# Tuning a nanobody against bacterial threonine ammonia-lyase

Target, bacterial threonine ammonia-lyase: MMTATQTVSIKDVQEASHLIHEVGRVTQLIQSMFLSRTVTHGDVYLKLENMQLTGSFKFRGAYNKIRHLSDAEKARGVITASAGNHAQGVALTAHLLDIDATVVMPKTAPLAKQQATSGYGAKVVLAGDTFDESRAFMEQKAKEDGLTIVDPYNDPLVIAGQGSIGLEILDQLWDVDTVIVPVGGGGLITGIATVLKLF

Starting nanobody, numbered sequentially: EVQLVESGGGLVQPGGSLRLSCAASGFFIEVFNMYWVRQAPGKGLEWVSEIRLLGGTTKYPDSVKGRFTISRDNAKNTLYLQMNSLRPEDTAVYYCAKSGPGRRSREIDYRGQGTLVTVSS

Backbone model:
Amino acid sequence: MMTATQTVSIKDVQEASHLIHEVGRVTQLIQSMFLSRTVTHGDVYLKLENMQLTGSFKFRGAYNKIRHLSDAEKARGVITASAGNHAQGVALTAHLLDIDATVVMPKTAPLAKQQATSGYGAKVVLAGDTFDESRAFMEQKAKEDGLTIVDPYNDPLVIAGQGSIGLEILDQLWDVDTVIVPVGGGGLITGIATVLKLF
Amino acid sequence: EVQLVESGGGLVQPGGSLRLSCAASGFFIEVFNMYWVRQAPGKGLEWVSEIRLLGGTTKYPDSVKGRFTISRDNAKNTLYLQMNSLRPEDTAVYYCAKSGPGRRSREIDYRGQGTLVTVSS
């Protein structure tokens, strides 16, 4: 059976923004004097997501997803496979909401990455020699224990959370004409584009 | 392993000042509510300051308001208590404490061993 891909709407992003602002930071949009001097006909601004909780925008998506879970889902807990920014976003969110979080990493994950995640209170489980093996372990454990998987890229609620950046940019610089967005797994640019296409 | 290690206590004359430190390990202090509490001889625990997780809103009882300042350095994972205009009734063992999980948690989850502050002529 094939499922239709759910698209993220501006309403979804607006709801995400409301929830995220319960605890998250509205990061600064600051003018870069250095970069602005290198541009012939414009001003360059930086949206400082490095100042967001956990040090990245990934907190936004994790928070929006987990905040939307049912009481039963929250009681059973959440799981993800990640050794990076998404893991930290999930760990902090679960901590703030007093939800059990399991983060699965490859056996080779650097100790610093393990400690950054466990410092927020999540249970770090080392499994598999590769990320794909860690994800497979995560999927089996989620099925066995009834845990909710928090996906870093393809979940519409995660994408909507990342898109809350777009609303902040428009509020901070209403006449912006160009937004340069790094393309990783595509969630950030998808979320931001949802907002900017309507305005 | 969670640890809270207080330091900076000692003997001081009335009107004097002390700065207490609390080195934390095993968790990030930024994401917990952090407290200073004290226990005077023969008395129960008294809550003397709070710094809330993330935004860092501070709170004090009237007994110390204006004289004590809680602060933290998240990069060093260290909590501080600046105590000014000390009085003999401030004599106590001072403890650094952290909340349990959850942004609304008010219960003390863990408390250090304490540092003695004596205010006497």

All structures and binding changes were predicted by computer rather than measured in the lab.

## 1. F28L

The binder's F28, in CDR1, rested against target residues A116, G119 and Y120. Replacing it with leucine gave a predicted loss in affinity. The mutant could not be placed reliably on the target, but a smaller, branched side chain may cover this helical patch less well than a flat ring. F28 stayed.

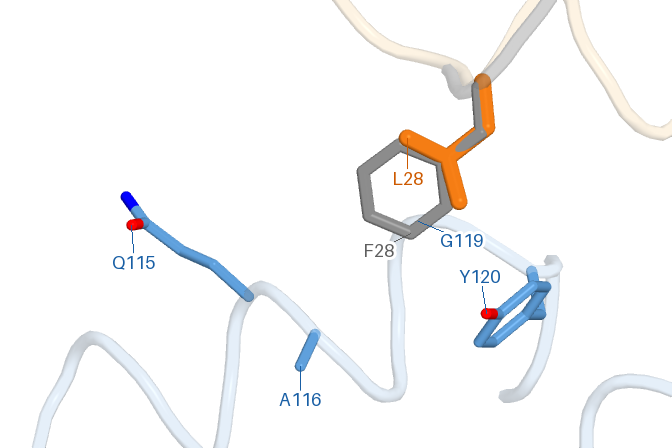
F28L overlaid on the parent's pose, with the old side chain gray, the new one orange, and target residues Q115, A116, G119 and Y120 blue. The close-ups each come from a single predicted structure, whose polar contacts are dashed; the description keeps to bonds found in a majority of the models.

## 2. F32L and R103K

In CDR1, F32 touched target H95. In CDR3, R103 formed a salt bridge with target E22, contacted V23 and shared a backbone hydrogen bond with L96. With F32L and R103K together, predicted binding fell far below that of the parent sequence. No dependable pose emerged, and neither substitution could be blamed individually. Both were dropped.

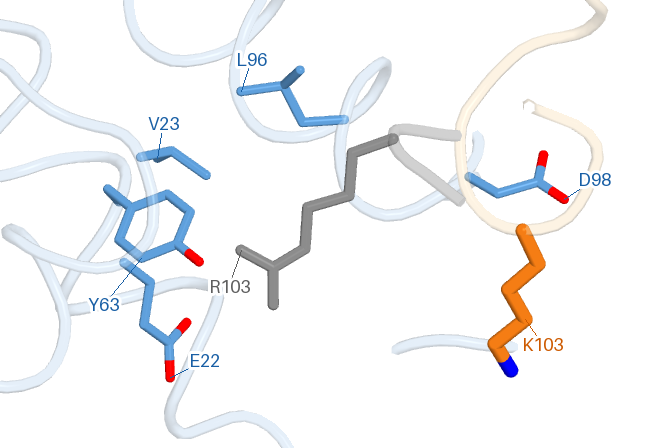
R103K overlaid on the parent's pose, near target E22, V23 and L96.

## 3. S105K

S105K lengthened a CDR3 residue that had no lasting contact with the target. Predicted binding improved, and K105 entered the parent sequence.

The lysine formed a salt bridge with target D98, lay against H95 and hydrogen-bonded to the L96 backbone. Its reach and positive charge probably suited this helix end and the acidic residue just beyond it. The binder also shifted: its F32 gained target Y120 and its P101 gained target G121, while its G102 hydrogen bond to target H95 rearranged. Binder V31 and L54 lost their packing against target H95 and L53, respectively.

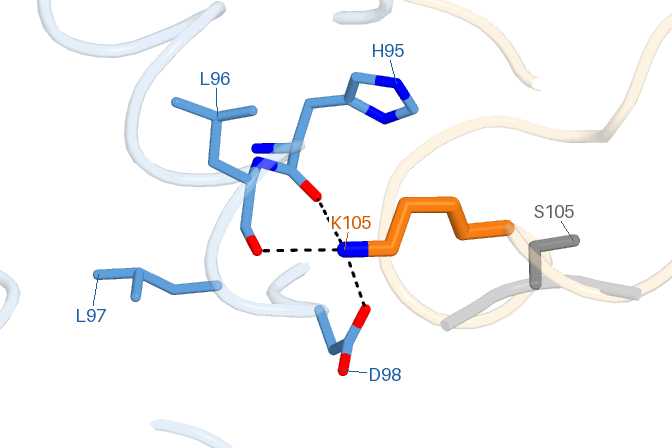
S105K near target H95, L96, L97 and D98, with the old binder overlaid on the new pose.

## 4. V31F

V31 in CDR1 touched target L92 and Y120, and its backbone hydrogen-bonded to H95. The V31F form was predicted to grip the target more tightly. Phenylalanine kept those contacts and also reached target L53, suggesting that it filled this hydrophobic site more completely. F31 was carried forward.

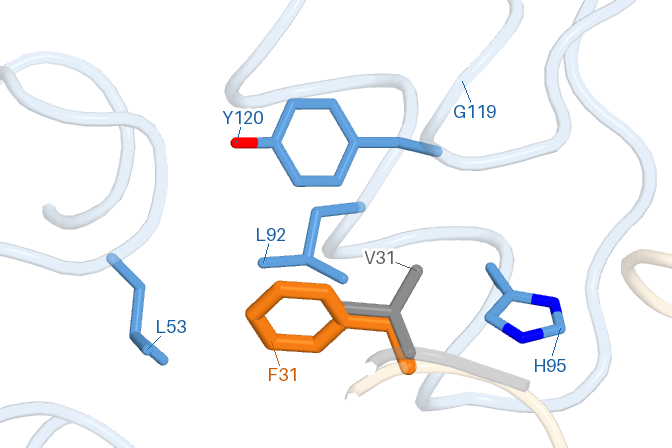
V31F among target L53, L92, H95 and Y120.

## 5. F31V and P101G

This mutant removed the F31 ring from target L53, L92 and Y120, and replaced the CDR3 proline lying against target G121. Swapping in F31V and P101G left a much weaker predicted binder, and neither was kept.

V31 no longer reached target L53, and G101 only grazed target H95, D100 and G121. Binder K105 lost a hydrogen bond to the target's H95 backbone, and binder R106 lost a salt bridge to target D98. Undoing V31F probably explained part of the drop, and glycine may also have loosened CDR3.

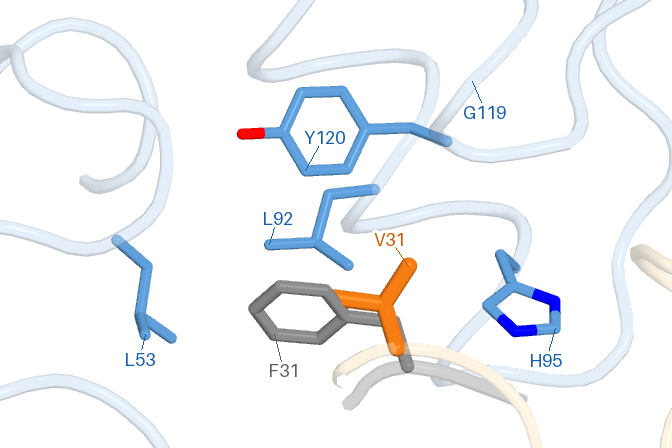
F31V among target L53, L92, H95 and Y120.

## 6. F28Y

F28Y added a hydroxyl to the CDR1 residue that covered target A116, G119 and Y120 and shared a backbone hydrogen bond with G119. The mutant showed essentially no change in computed affinity. Tyrosine made the same contacts, so its hydroxyl apparently added little. The parent sequence kept F28.

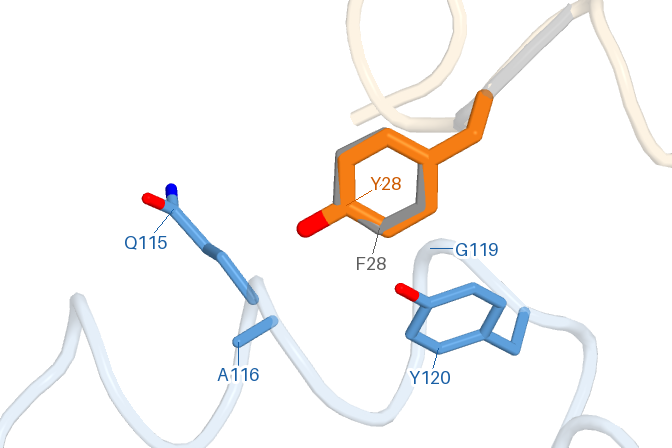
F28Y beside target Q115, A116, G119 and Y120.

## 7. F28Y and P101A

Here F28Y, over target A116, G119 and Y120, was paired with P101A, next to target G121. Predicted binding rose relative to the parent sequence, and both substitutions were adopted.

Each new residue kept its predecessor's contacts, which therefore did not explain the gain. Since F28Y alone had been neutral, P101A probably made the difference, by itself or together with the tyrosine. Alanine may have relaxed the loop without making it as flexible as glycine would.

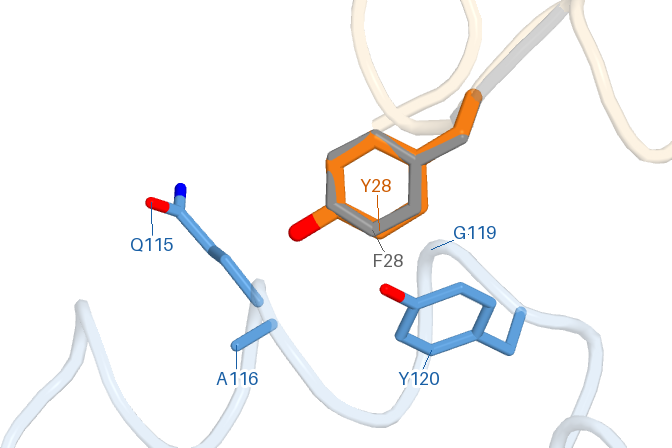
The F28Y substitution of this pair, beside target A116, G119 and Y120.

## 8. F32Q

F32Q put a polar amide where a CDR1 ring had leaned on target H95 and Y120. Modelled binding worsened sharply, so F32 stayed. The mutant's position on the target was uncertain, but glutamine was probably a poor replacement for a flat, nonpolar face between two target rings.

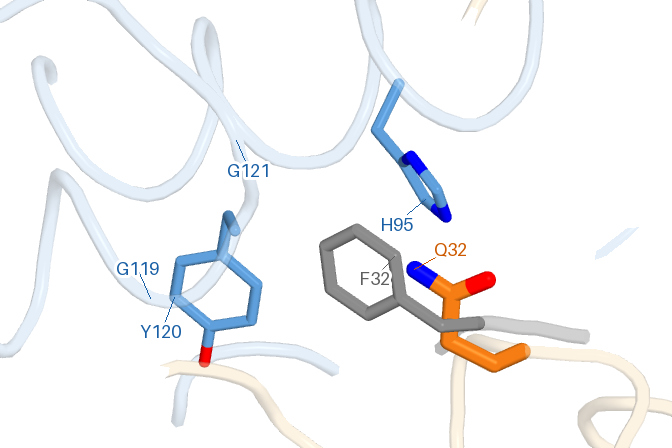
F32Q near target H95, G119, Y120 and G121.

## 9. L54Y

L54 in CDR2 only brushed target L96. The L54Y form was predicted to hold the target about as tightly as the parent sequence did, and was not adopted. Tyrosine contacted target V23 and L53 and hydrogen-bonded to the V23 backbone. The cost of stripping water from these polar groups may have offset the added contacts.

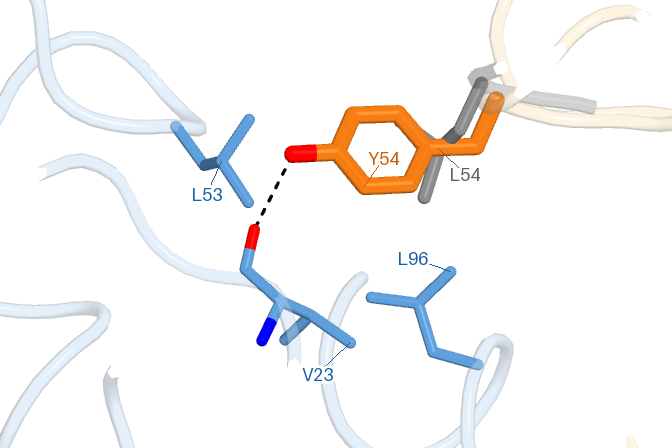
L54Y near target V23, L53 and L96.

## 10. Y28S

The binder's Y28 covered target A116, G119 and Y120, with a backbone hydrogen bond to G119. Swapping in serine left a far weaker binder in the prediction, and the mutant was discarded. It had no trustworthy pose. As with leucine, losing the ring was the likely cause, and serine offered even less surface in its place.

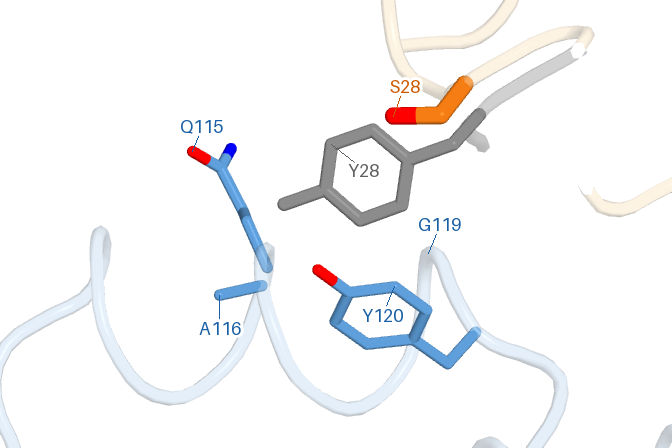
Y28S beside target Q115, A116, G119 and Y120.

## 11. F27Y and G102N

F27 in CDR1 lay against target G119, while the backbone of G102 in CDR3 hydrogen-bonded to target H95. Combining F27Y and G102N brought a large predicted loss in affinity, and both were rejected. The new contacts could not be established. Asparagine may have crowded the CDR3 turn, but its effect could not be separated from that of the added hydroxyl.

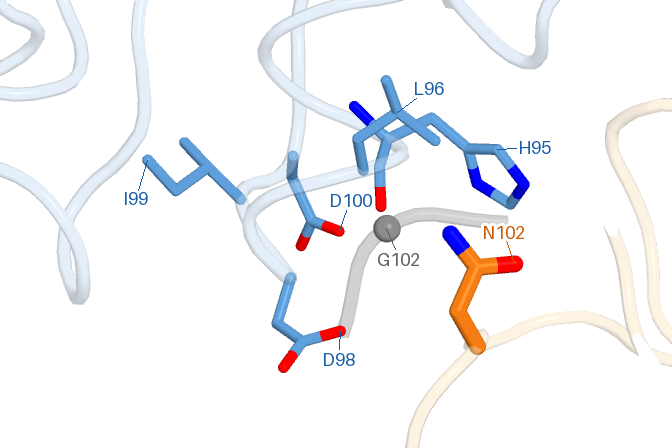
G102N overlaid on the parent's pose, near target H95, D98 and D100.

## 12. F32I

F32I exchanged the binder's ring against target H95 and Y120 for a branched hydrophobic side chain. Computed binding was far down on the parent sequence, which stayed unchanged. Although no reliable pose was found, this result and F32Q together suggested that the site needed aromatic shape as well as hydrophobicity.

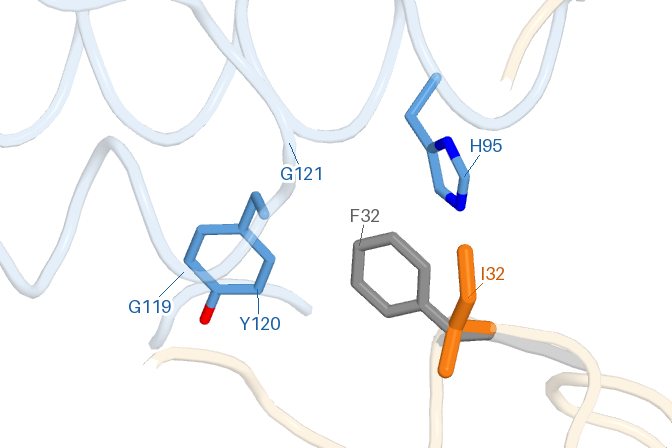
F32I overlaid on the parent's pose, near target H95 and Y120.

## 13. G100N

The binder's G100, in CDR3, made only glancing contact with target H95. Predicted binding with G100N worsened greatly, and glycine was retained. The mutant lacked a clear placement, leaving no contacts to explain the loss. The loop may have required backbone angles that glycine adopts most easily.

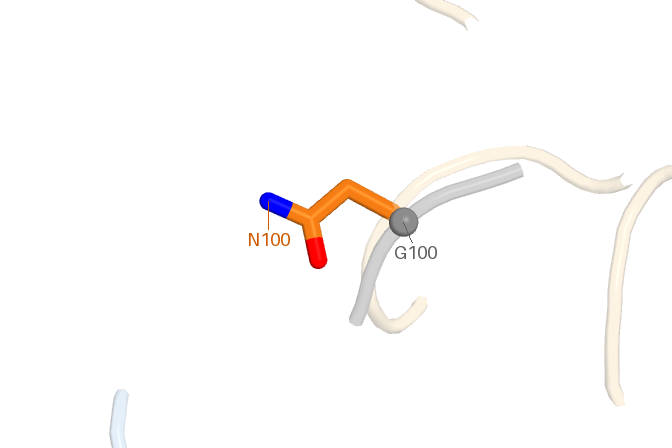
G100N, with no target residue close enough to be drawn.

## 14. G100A

G100A added just a methyl group to the same binder glycine near target H95. This form was expected to grip the target far less tightly and was set aside. Its pose was also unresolved. That even alanine was so costly pointed to a need for glycine's flexibility or minimal size.

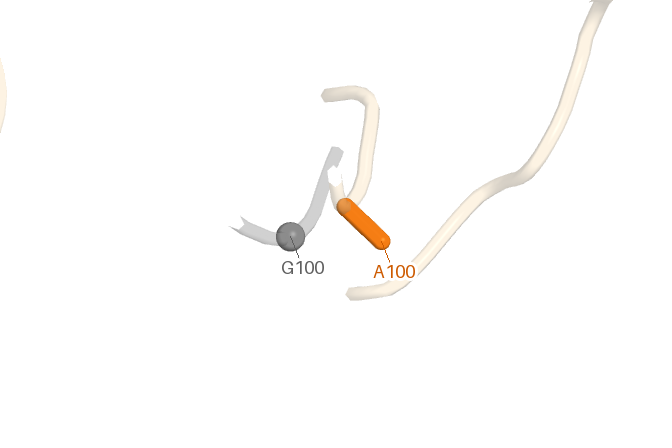
G100A, with no target residue near enough to appear.

## 15. Y28P

Y28P replaced the CDR1 tyrosine that spanned target A116, G119 and Y120. The swap left a much weaker predicted binder, so Y28 remained.

Proline touched only target Y120, and the backbone hydrogen bond with G119 disappeared. Elsewhere, binder L54 gained contact with target V23, while the backbone of binder R103 lost a hydrogen bond to target D100. Proline lacks both an aromatic ring and a backbone NH, and either absence could have contributed.

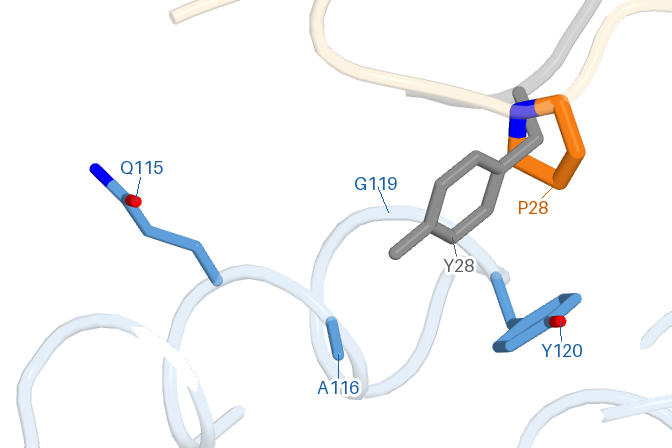
Y28P beside target Q115, A116, G119 and Y120.

## 16. L54I

L54I moved the branch point of the CDR2 side chain that skimmed target L96. The mutant showed no appreciable change in predicted affinity, and leucine stayed. Isoleucine sat more fully against target L96, but as with tyrosine, extra contact here seemed to matter little.

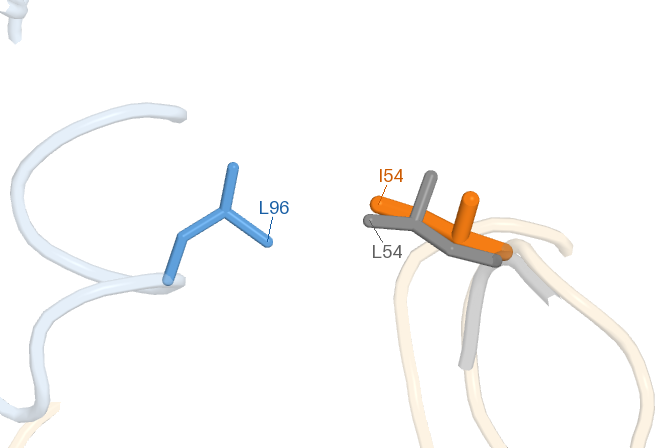
L54I next to target L96.

## 17. F32V and R106H

Binder F32 leaned on target H95 and Y120, and R106 in CDR3 formed a salt bridge with target D98. With F32V and R106H, modelled binding dropped steeply from that of the parent sequence, and neither was kept. No convincing pose was obtained. Valine removed the ring and histidine is mostly uncharged at neutral pH, so either or both could have been responsible.

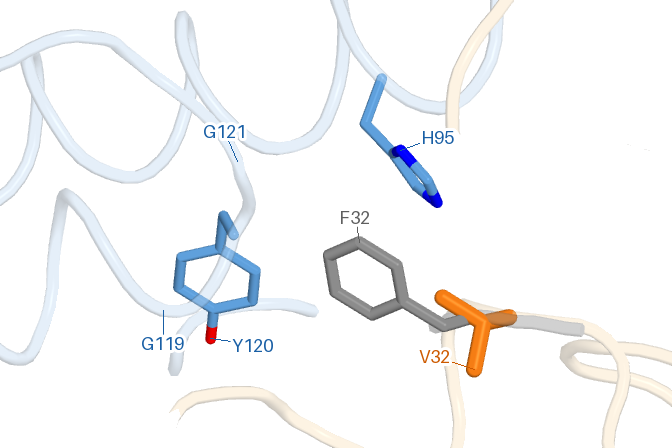
F32V near target H95, G119, Y120 and G121.

## What the predictions favor

The best design carried F28Y, V31F, P101A and S105K. It was predicted to bind far better than the starting nanobody, with moderate confidence in the modelled interface.

Final sequence: EVQLVESGGGLVQPGGSLRLSCAASGFYIEFFNMYWVRQAPGKGLEWVSEIRLLGGTTKYPDSVKGRFTISRDNAKNTLYLQMNSLRPEDTAVYYCAKSGAGRRKREIDYRGQGTLVTVSS

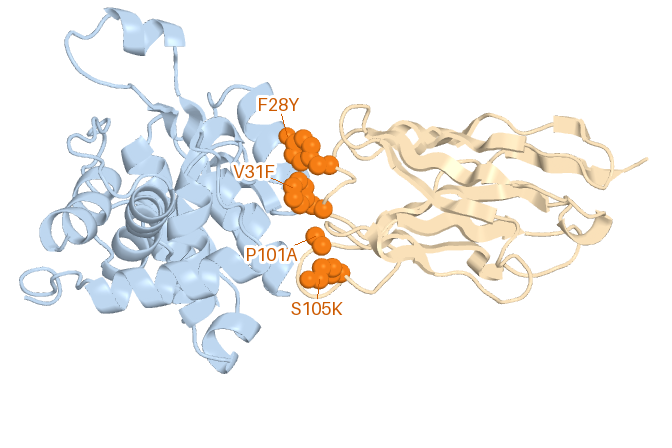
The final complex, with the target pale blue, the binder pale orange and the side chains that differ from the start as orange spheres.

In CDR1, the predictions favored aromatic side chains around target Y120. These were phenylalanine or tyrosine at position 28 over target A116 and G119, phenylalanine at 31 reaching target L53 and L92, and phenylalanine at 32 against target H95. Alongside them, binder F27 touched target G119 and binder E30 paired with target R25, although neither was tested alone.

In CDR3, they favored small residues followed by long, positively charged ones. Glycine suited position 100 and alanine appeared to suit 101, while the G102 backbone bonded to target H95. K105 and R106 formed salt bridges with target D98, and R103 with target D100. Of these charged residues, only K105 had its benefit isolated.

Added contact at CDR2 position 54 brought no predicted gain. Above all, the predictions argued against removing the rings at binder positions 28, 31 and 32, or giving the binder's G100 a side chain.